The binder covered a patch of strands and loops on the acyl-CoA thioester hydrolase YbgC from Planctomycetota, where valine, alanine and leucine side chains lay among arginines, lysines and a glutamate. Every structure and outcome described here came from computer prediction rather than laboratory measurement.

Target sequence: MLTGEIQIRVRYAETDRMGLLHHANYLVYFEQARTELLRGRHASYKELEDQGYFLVVAKAEVKFKNPAHYDDVLTIRTTVTRTSAVRLEHKYEVFRDGVLITEGATTLACVGRDGKLREMPQWLSETK

Starting minibinder, 89 residues: GPLSDEEYERIYEAALEEFAAVLERQPEDFDGGDVEIMLFVLGSRLRLRRYAEFAAELDRRDLAGLSGAELRRLFEEYAPRMVEAARAQ

Here is the predicted structure of the unmutated complex.
């Protein structure tokens, strides 16, 4: 299974007045993480979109175990958990100092510019 | 709804063709989750405002271990209902 990691430092603008990371930012972090995971395979979302393939989020799940704070450095481990011609699933594991603090999952659908279902390129649907 | 009857029919027919093509191409990797995704995309094309009701039904179904024939029946159970709901908007 394809797995990769990125590190993100929590910025002040992403936190509330008590310095706690607002939970919605995890969806942004997950997007960054899966984007970089794809880039490691010599592809980019921009290149896919230029070719007429758009990956849209159909489902997202997040489980919060511990809060994150301003200036924390988070490691986001992203794993492709399922591929098919029409869907791409990821799981996300967020660590602070090696401790799992948040988990997530997304399911993406592949569509064209017109919103019609479009089969992913074979190299992507066969990602392992 | 915002589309003509002819447009709804074209969207439905295209969805059936897409379903058949995907199932034929990847029969061993095609499962209930893929049917859910194809219905999600269909709902978007139909501009279906209440797709969540169909999604809730699907969440209550056991979609594991379905054969290709069962997957086709699942798609054909929901897709016409979604089209009719979109027409009624």
């Amino acid at each position: 299974m394809l797995t990769g990691e990125i590190q993100i430092r929590v910025r002040y603008a992403e936190t509330d007045r008590m310095g706690l990371l607002h939970h919605a930012n995890y969806l942004v972090y997950f997007e960054q993480a899966r984007t970089e995971l794809l880039r490691g395979r010599h592809a980019s979302y921009k290149e896919l979109e230029d070719q007429g393939y758009f990956l849209v989020v159909a489902k997202a799940e997040v489980k919060f175990k511990n809060p994150a704070h301003y200036d924390d450095v988070l490691t986001i481990r992203t794993t492709v958990t399922r591929t098919s011609a029409v869907r791409l699933e990821h799981k996300y594991e967020v660590f602070r100092d090696g401790v799992l603090i948040t988990e997530g999952a997304t399911t993406l659908a592949c569509v064209g510019r017109d919103g019609k279902l479009r089969e992913m390129p074979q190299w992507l649907s066969e990602t392992k | 709804g915002p589309l003509s009857d002819e447009e709804y029919e074209r969207i439905y027919e295209a969805a059936l063709e897409e379903f058949a093509a995907v199932l034929e191409r990847q029969p061993e990797d095609f499962d209930g989750g893929d049917v859910e995704i194809m219905l999600f995309v269909l709902g978007s094309r139909l501009r279906l405002r209440r797709y969540a009701e169909f999604a809730a039904e699907l969440d209550r179904r056991d979609l594991a271990g379905l054969s290709g024939a069962e997957l086709r029946r699942l798609f054909e159970e929901y897709a016409p209902r979604m089209v009719e709901a979109a027409r009624a908007q």

The binder's second helix laid I37, M38, F40 and V41 across a surface that included the target's A58, V86, A109, V111 and L117. Its first helix and the loop after it added further contacts. Each design was compared with its parent, the best design up to that point, beginning with the starting sequence.

The mutation D31Q was predicted to be harmful. In the parent, this loop aspartate formed salt bridges with the target's R82 and R87. The variant could not be placed reliably on the target, but a neutral amide would presumably attract those arginines less strongly.

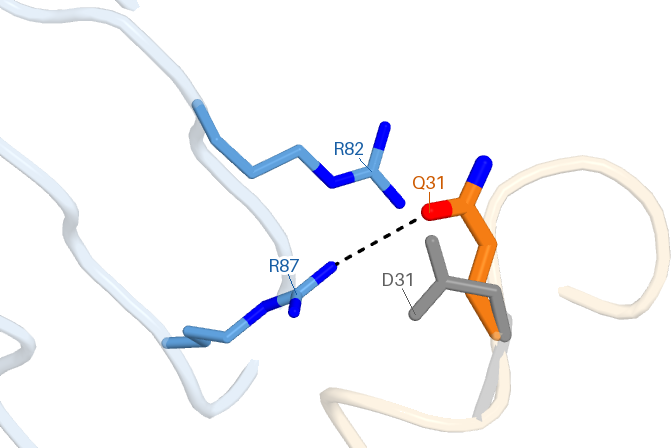
The D31Q site beside target R82 and R87, with the old side chain in gray, the new one in orange and target residues in blue. In every panel, a dashed line is a polar contact in that particular model; the text goes by what most predictions agree on, which may be fewer bonds.

With E18R, D31Q and D34Q together, predicted affinity fell sharply. E18 in the first helix had rested on target L117, while D34 in the second had hydrogen-bonded to target S84, touched V86 and paired with R87. No dependable binding mode emerged. Removing acids and adding an arginine probably suited this basic surface poorly, although the shares of E18R and D34Q could not be separated.

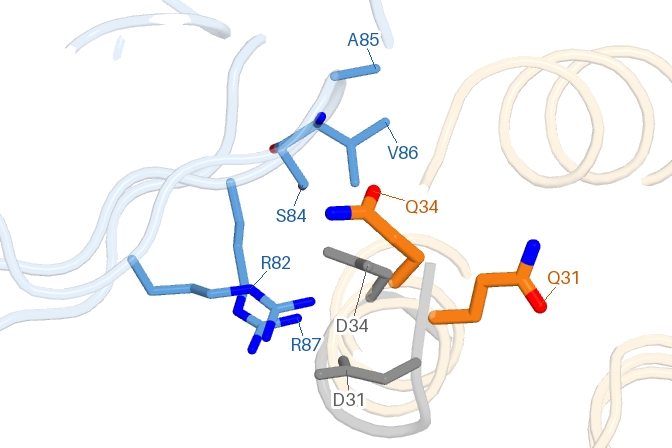
D34Q and D31Q laid onto the parent's pose, with target R82, S84, V86 and R87.

M38Q, in the second helix, was predicted to be damaging. The methionine had lain against target L117. The new contacts were uncertain, but glutamine is similar in length and much more polar, which suggested that the leucine needed a hydrophobic partner.

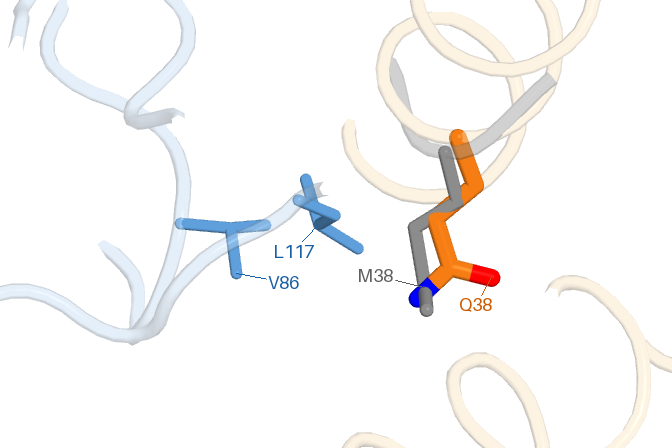
M38Q with target V86 and L117.

Predicted affinity was far lower for the neighbouring mutation, I37Q. The isoleucine had nestled among target V86, R87, T107 and A109, and the variant had no well-defined position on the target. An amide in this spot would probably give up water without finding enough hydrogen bonds in return.

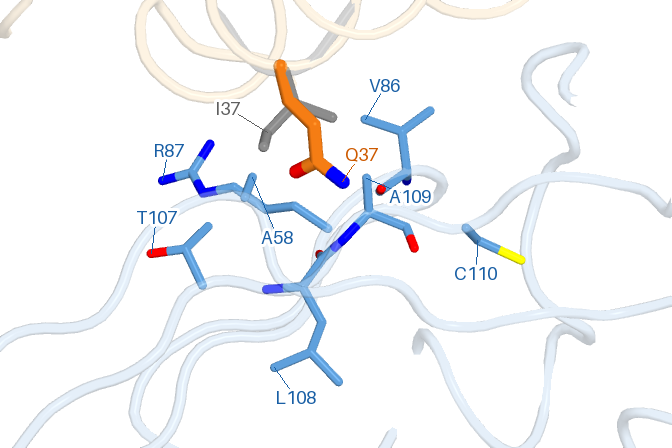
I37Q superimposed on the parent's pose, among target V86, R87, T107 and A109.

A design combining D29N, F40N and V41L was predicted to be very harmful. The backbone of loop residue D29 had hydrogen-bonded to target R82, F40 had covered target A58, and V41 had met target V111 and L117. Lost charge, lost aromatic surface or crowding by leucine could each have mattered, and no trustworthy complex was available to distinguish them.

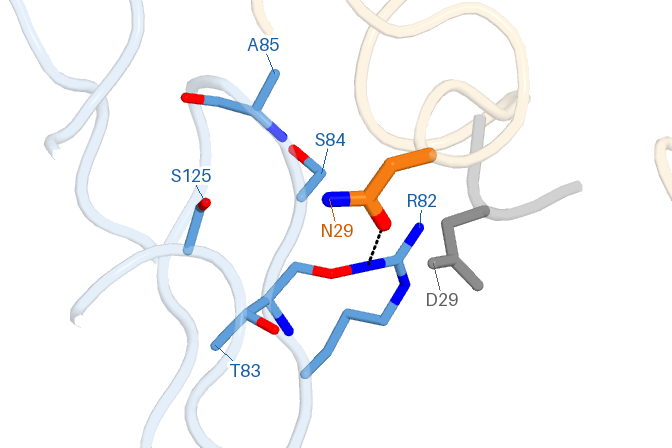
D29N near target R82, T83, S84 and A85.

When Q26I, G33Y and D34Q were combined, predicted affinity fell steeply. In the parent, loop residue Q26 touched target A85 and hydrogen-bonded to its backbone, while G33 in the second helix grazed target R87. The variant's placement was unresolved. Tyrosine may have been too bulky, and D34Q again removed a charge partner of R87, but no single cause was established.

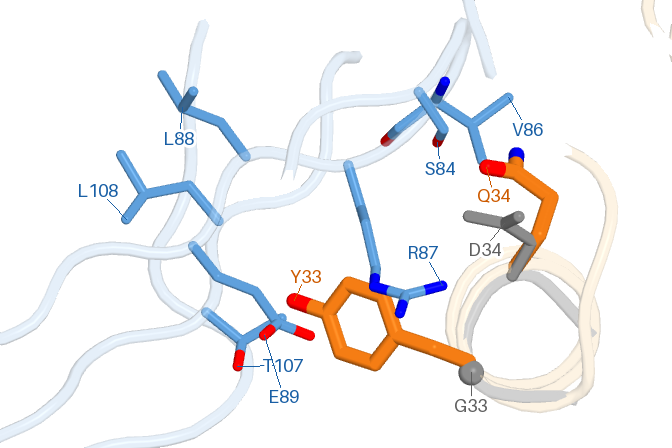
D34Q and G33Y laid onto the parent's pose, with target S84, V86, R87 and E89.

Q26N was predicted to be highly advantageous, and this design became the parent. Shorter by one methylene group, the amide gave up its hold on target A85 and hydrogen-bonded to target E119. Nearby, binder D29 gained a salt bridge with target R82, so the benefit may have come partly from the way the whole loop settled.

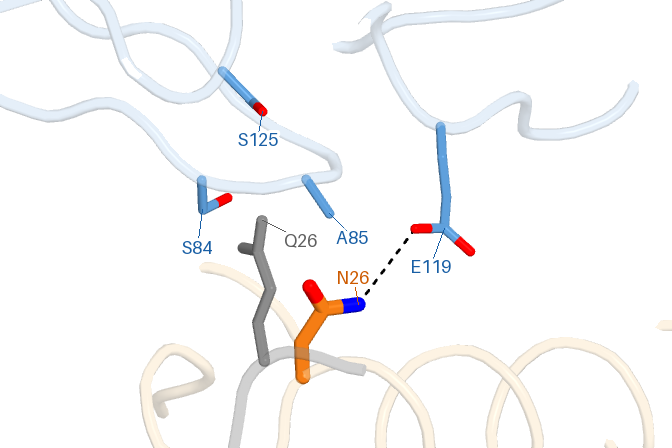
Q26N with target S84, A85 and E119.

On this new parent, D31Q lowered predicted affinity. The glutamine lay against target R82 and hydrogen-bonded to R87, and binder D34 gained packing against R87. These contacts apparently did not repay the loss of the aspartate's salt bridges, so both backgrounds pointed to a preference for charge here.

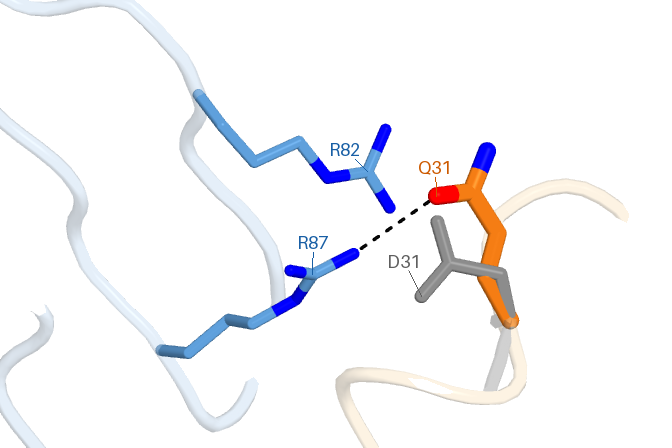
D31Q with target R82 and R87.

E18D was predicted to be helpful and was carried forward. In the parent, the glutamate only brushed target K116 and L117, whereas the aspartate formed a salt bridge with K116. Since the charge was unchanged, the shorter side chain probably positioned it better.

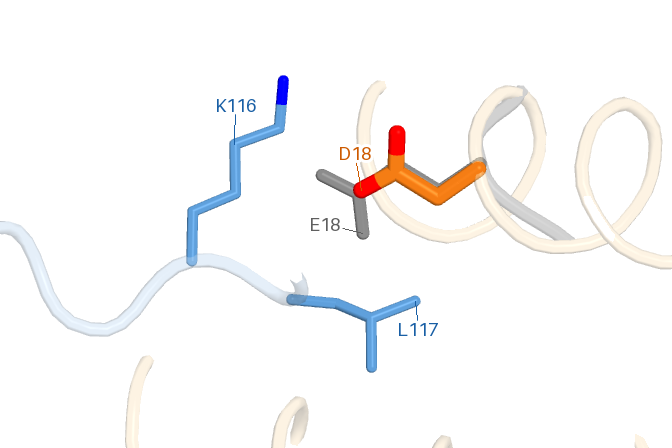
E18D beside target K116 and L117.

The second-helix mutations G33S, V41E and R45E were together predicted to be severely damaging. G33 had scarcely reached target R87, but V41 had sat on target V111 and L117, and R45 on G115 and K116. Placing a carboxylate against hydrophobic side chains was a plausible cause, although the variant could not be positioned with confidence and the other mutations may have contributed.

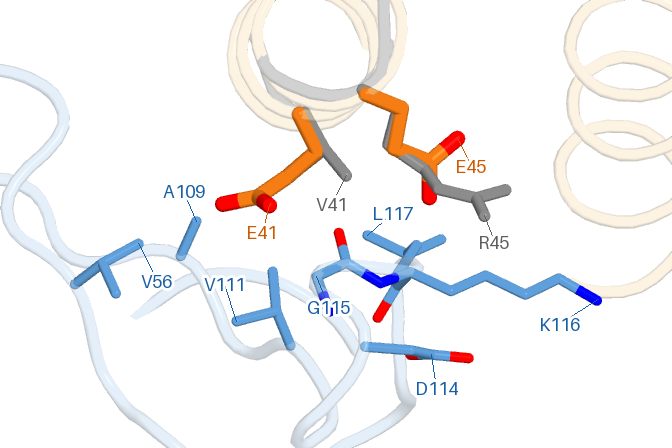
V41E and R45E superimposed on the parent's pose, with target V111, G115, K116 and L117.

With A14E, I37V and R73E, predicted affinity rose, and all three entered the parent. In the first helix, A14 had hardly touched target K116, while E14 packed against it and formed a salt bridge. V37 kept the isoleucine's contacts with target R87 and A109 but lost those with V86 and T107. Position 73, in the fourth helix, made no lasting target contact in either form. The new ion pair offered the simplest explanation, but none of these mutations was tested alone.

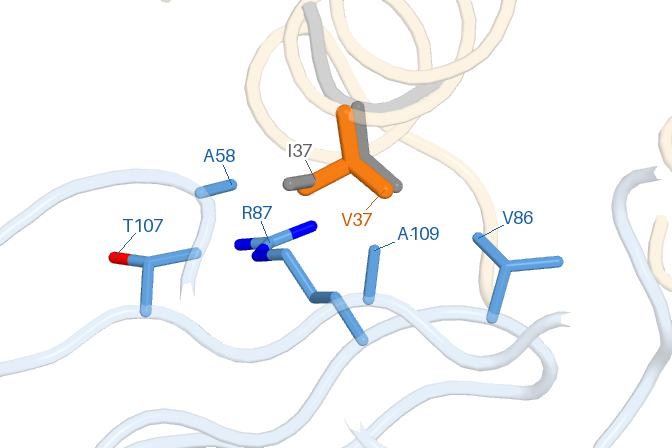
I37V among target V86, R87, T107 and A109.

D59A, in the third helix, was predicted to be harmless, leaving the design about level with the parent, which was retained. The mutation removed a salt bridge with target K59. That pair evidently added little, perhaps because water competed well for both charges.

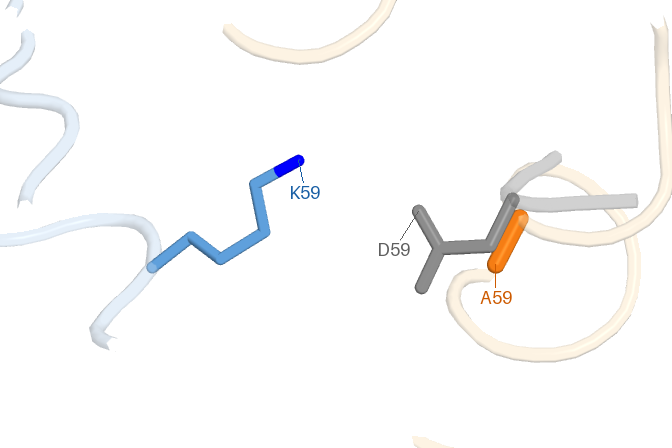
D59A with target K59.

Predicted affinity was much lower with R25V. The first-helix arginine had formed a salt bridge with target E119, which valine could barely reach. Binder D29 also exchanged its salt bridge with target R82 for a backbone hydrogen bond, suggesting that the damage extended into the loop.

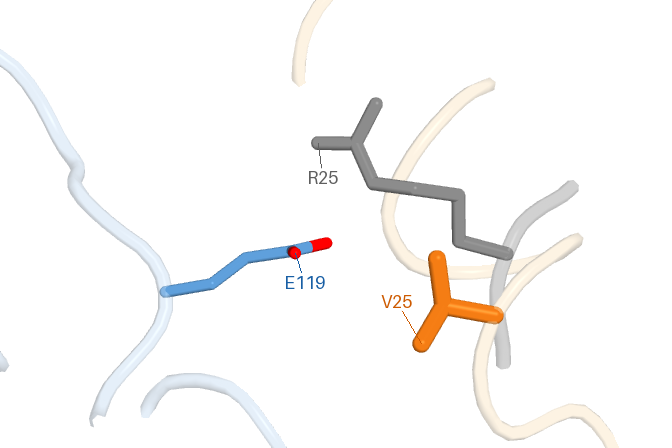
R25V with target E119.

V37E was predicted to be strongly damaging. Like valine, the glutamate packed against target R87 and A109, and it added a hydrogen bond to the A109 backbone. The backbone of binder G33 gained another to R87. The contacts therefore did not explain the loss. As with glutamine at this position, the cost of burying a polar group was the likely reason.

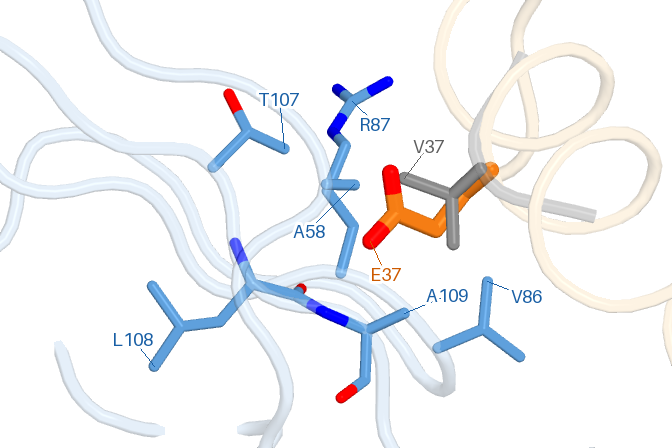
V37E among target V86, R87, T107 and A109.

For G33E, predicted affinity fell. The glutamate packed against target R87, which glycine had only skimmed, but it also came close to target E89. Repulsion between the acids may have outweighed the added contact.

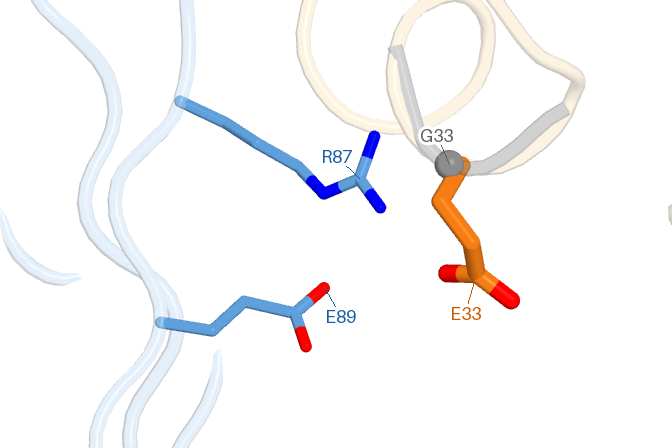
G33E with target R87 and E89.

The reversion N26Q was predicted to be harmful. In this parent, N26 made only glancing contact with target A85 and E119. Glutamine recovered its packing and backbone hydrogen bond at A85, and binder D18 gained contact with target L117, but binder D29 traded its salt bridge with target R82 for a backbone hydrogen bond. This mirrored Q26N and suggested that asparagine mattered more for the loop's arrangement than for its own contacts.

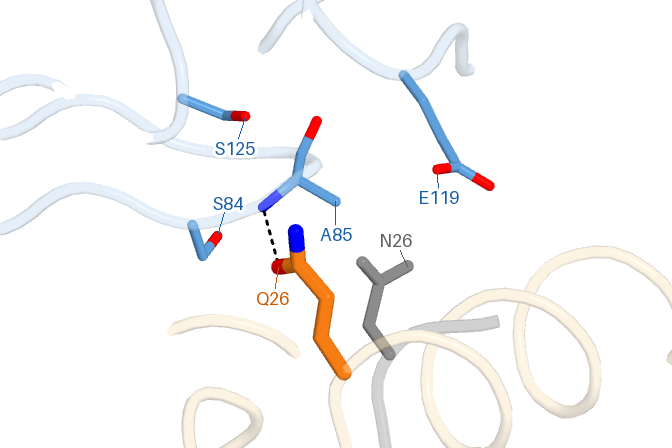
N26Q with target S84, A85 and E119.

The best design overall carried A14E, E18D, Q26N, I37V and R73E. Its interface was modelled with confidence, and its predicted affinity was far higher than that of the starting design.

Final sequence: GPLSDEEYERIYEEALEDFAAVLERNPEDFDGGDVEVMLFVLGSRLRLRRYAEFAAELDRRDLAGLSGAELRELFEEYAPRMVEAARAQ

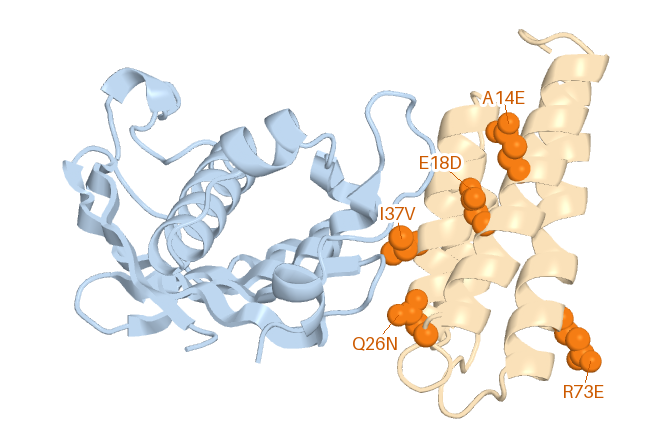
The final complex, with the target in pale blue, the binder in pale orange and side chains that differ from the start as orange spheres.

Taken together, the predictions favored a hydrophobic face on the binder's second helix, bordered by charges complementary to the target. That face used valine or isoleucine at position 37 and methionine at 38 against target L117. F40 and V41 completed it, although they, like D34 and R45, were changed only in combinations. Around it, the predictions favored aspartate at 31 for target R82 and R87, arginine at 25 for target E119, and asparagine at 26, which accompanied the pairing of binder D29 with R82. An acid within reach of target K116 also appeared useful, supplied first by D18 and in the final complex by E14, whereas the charge at 59 was dispensable. The changes to avoid were polar side chains at 37 or 38, loss of charge at 25 or 31, and glutamate at 33 beside target E89.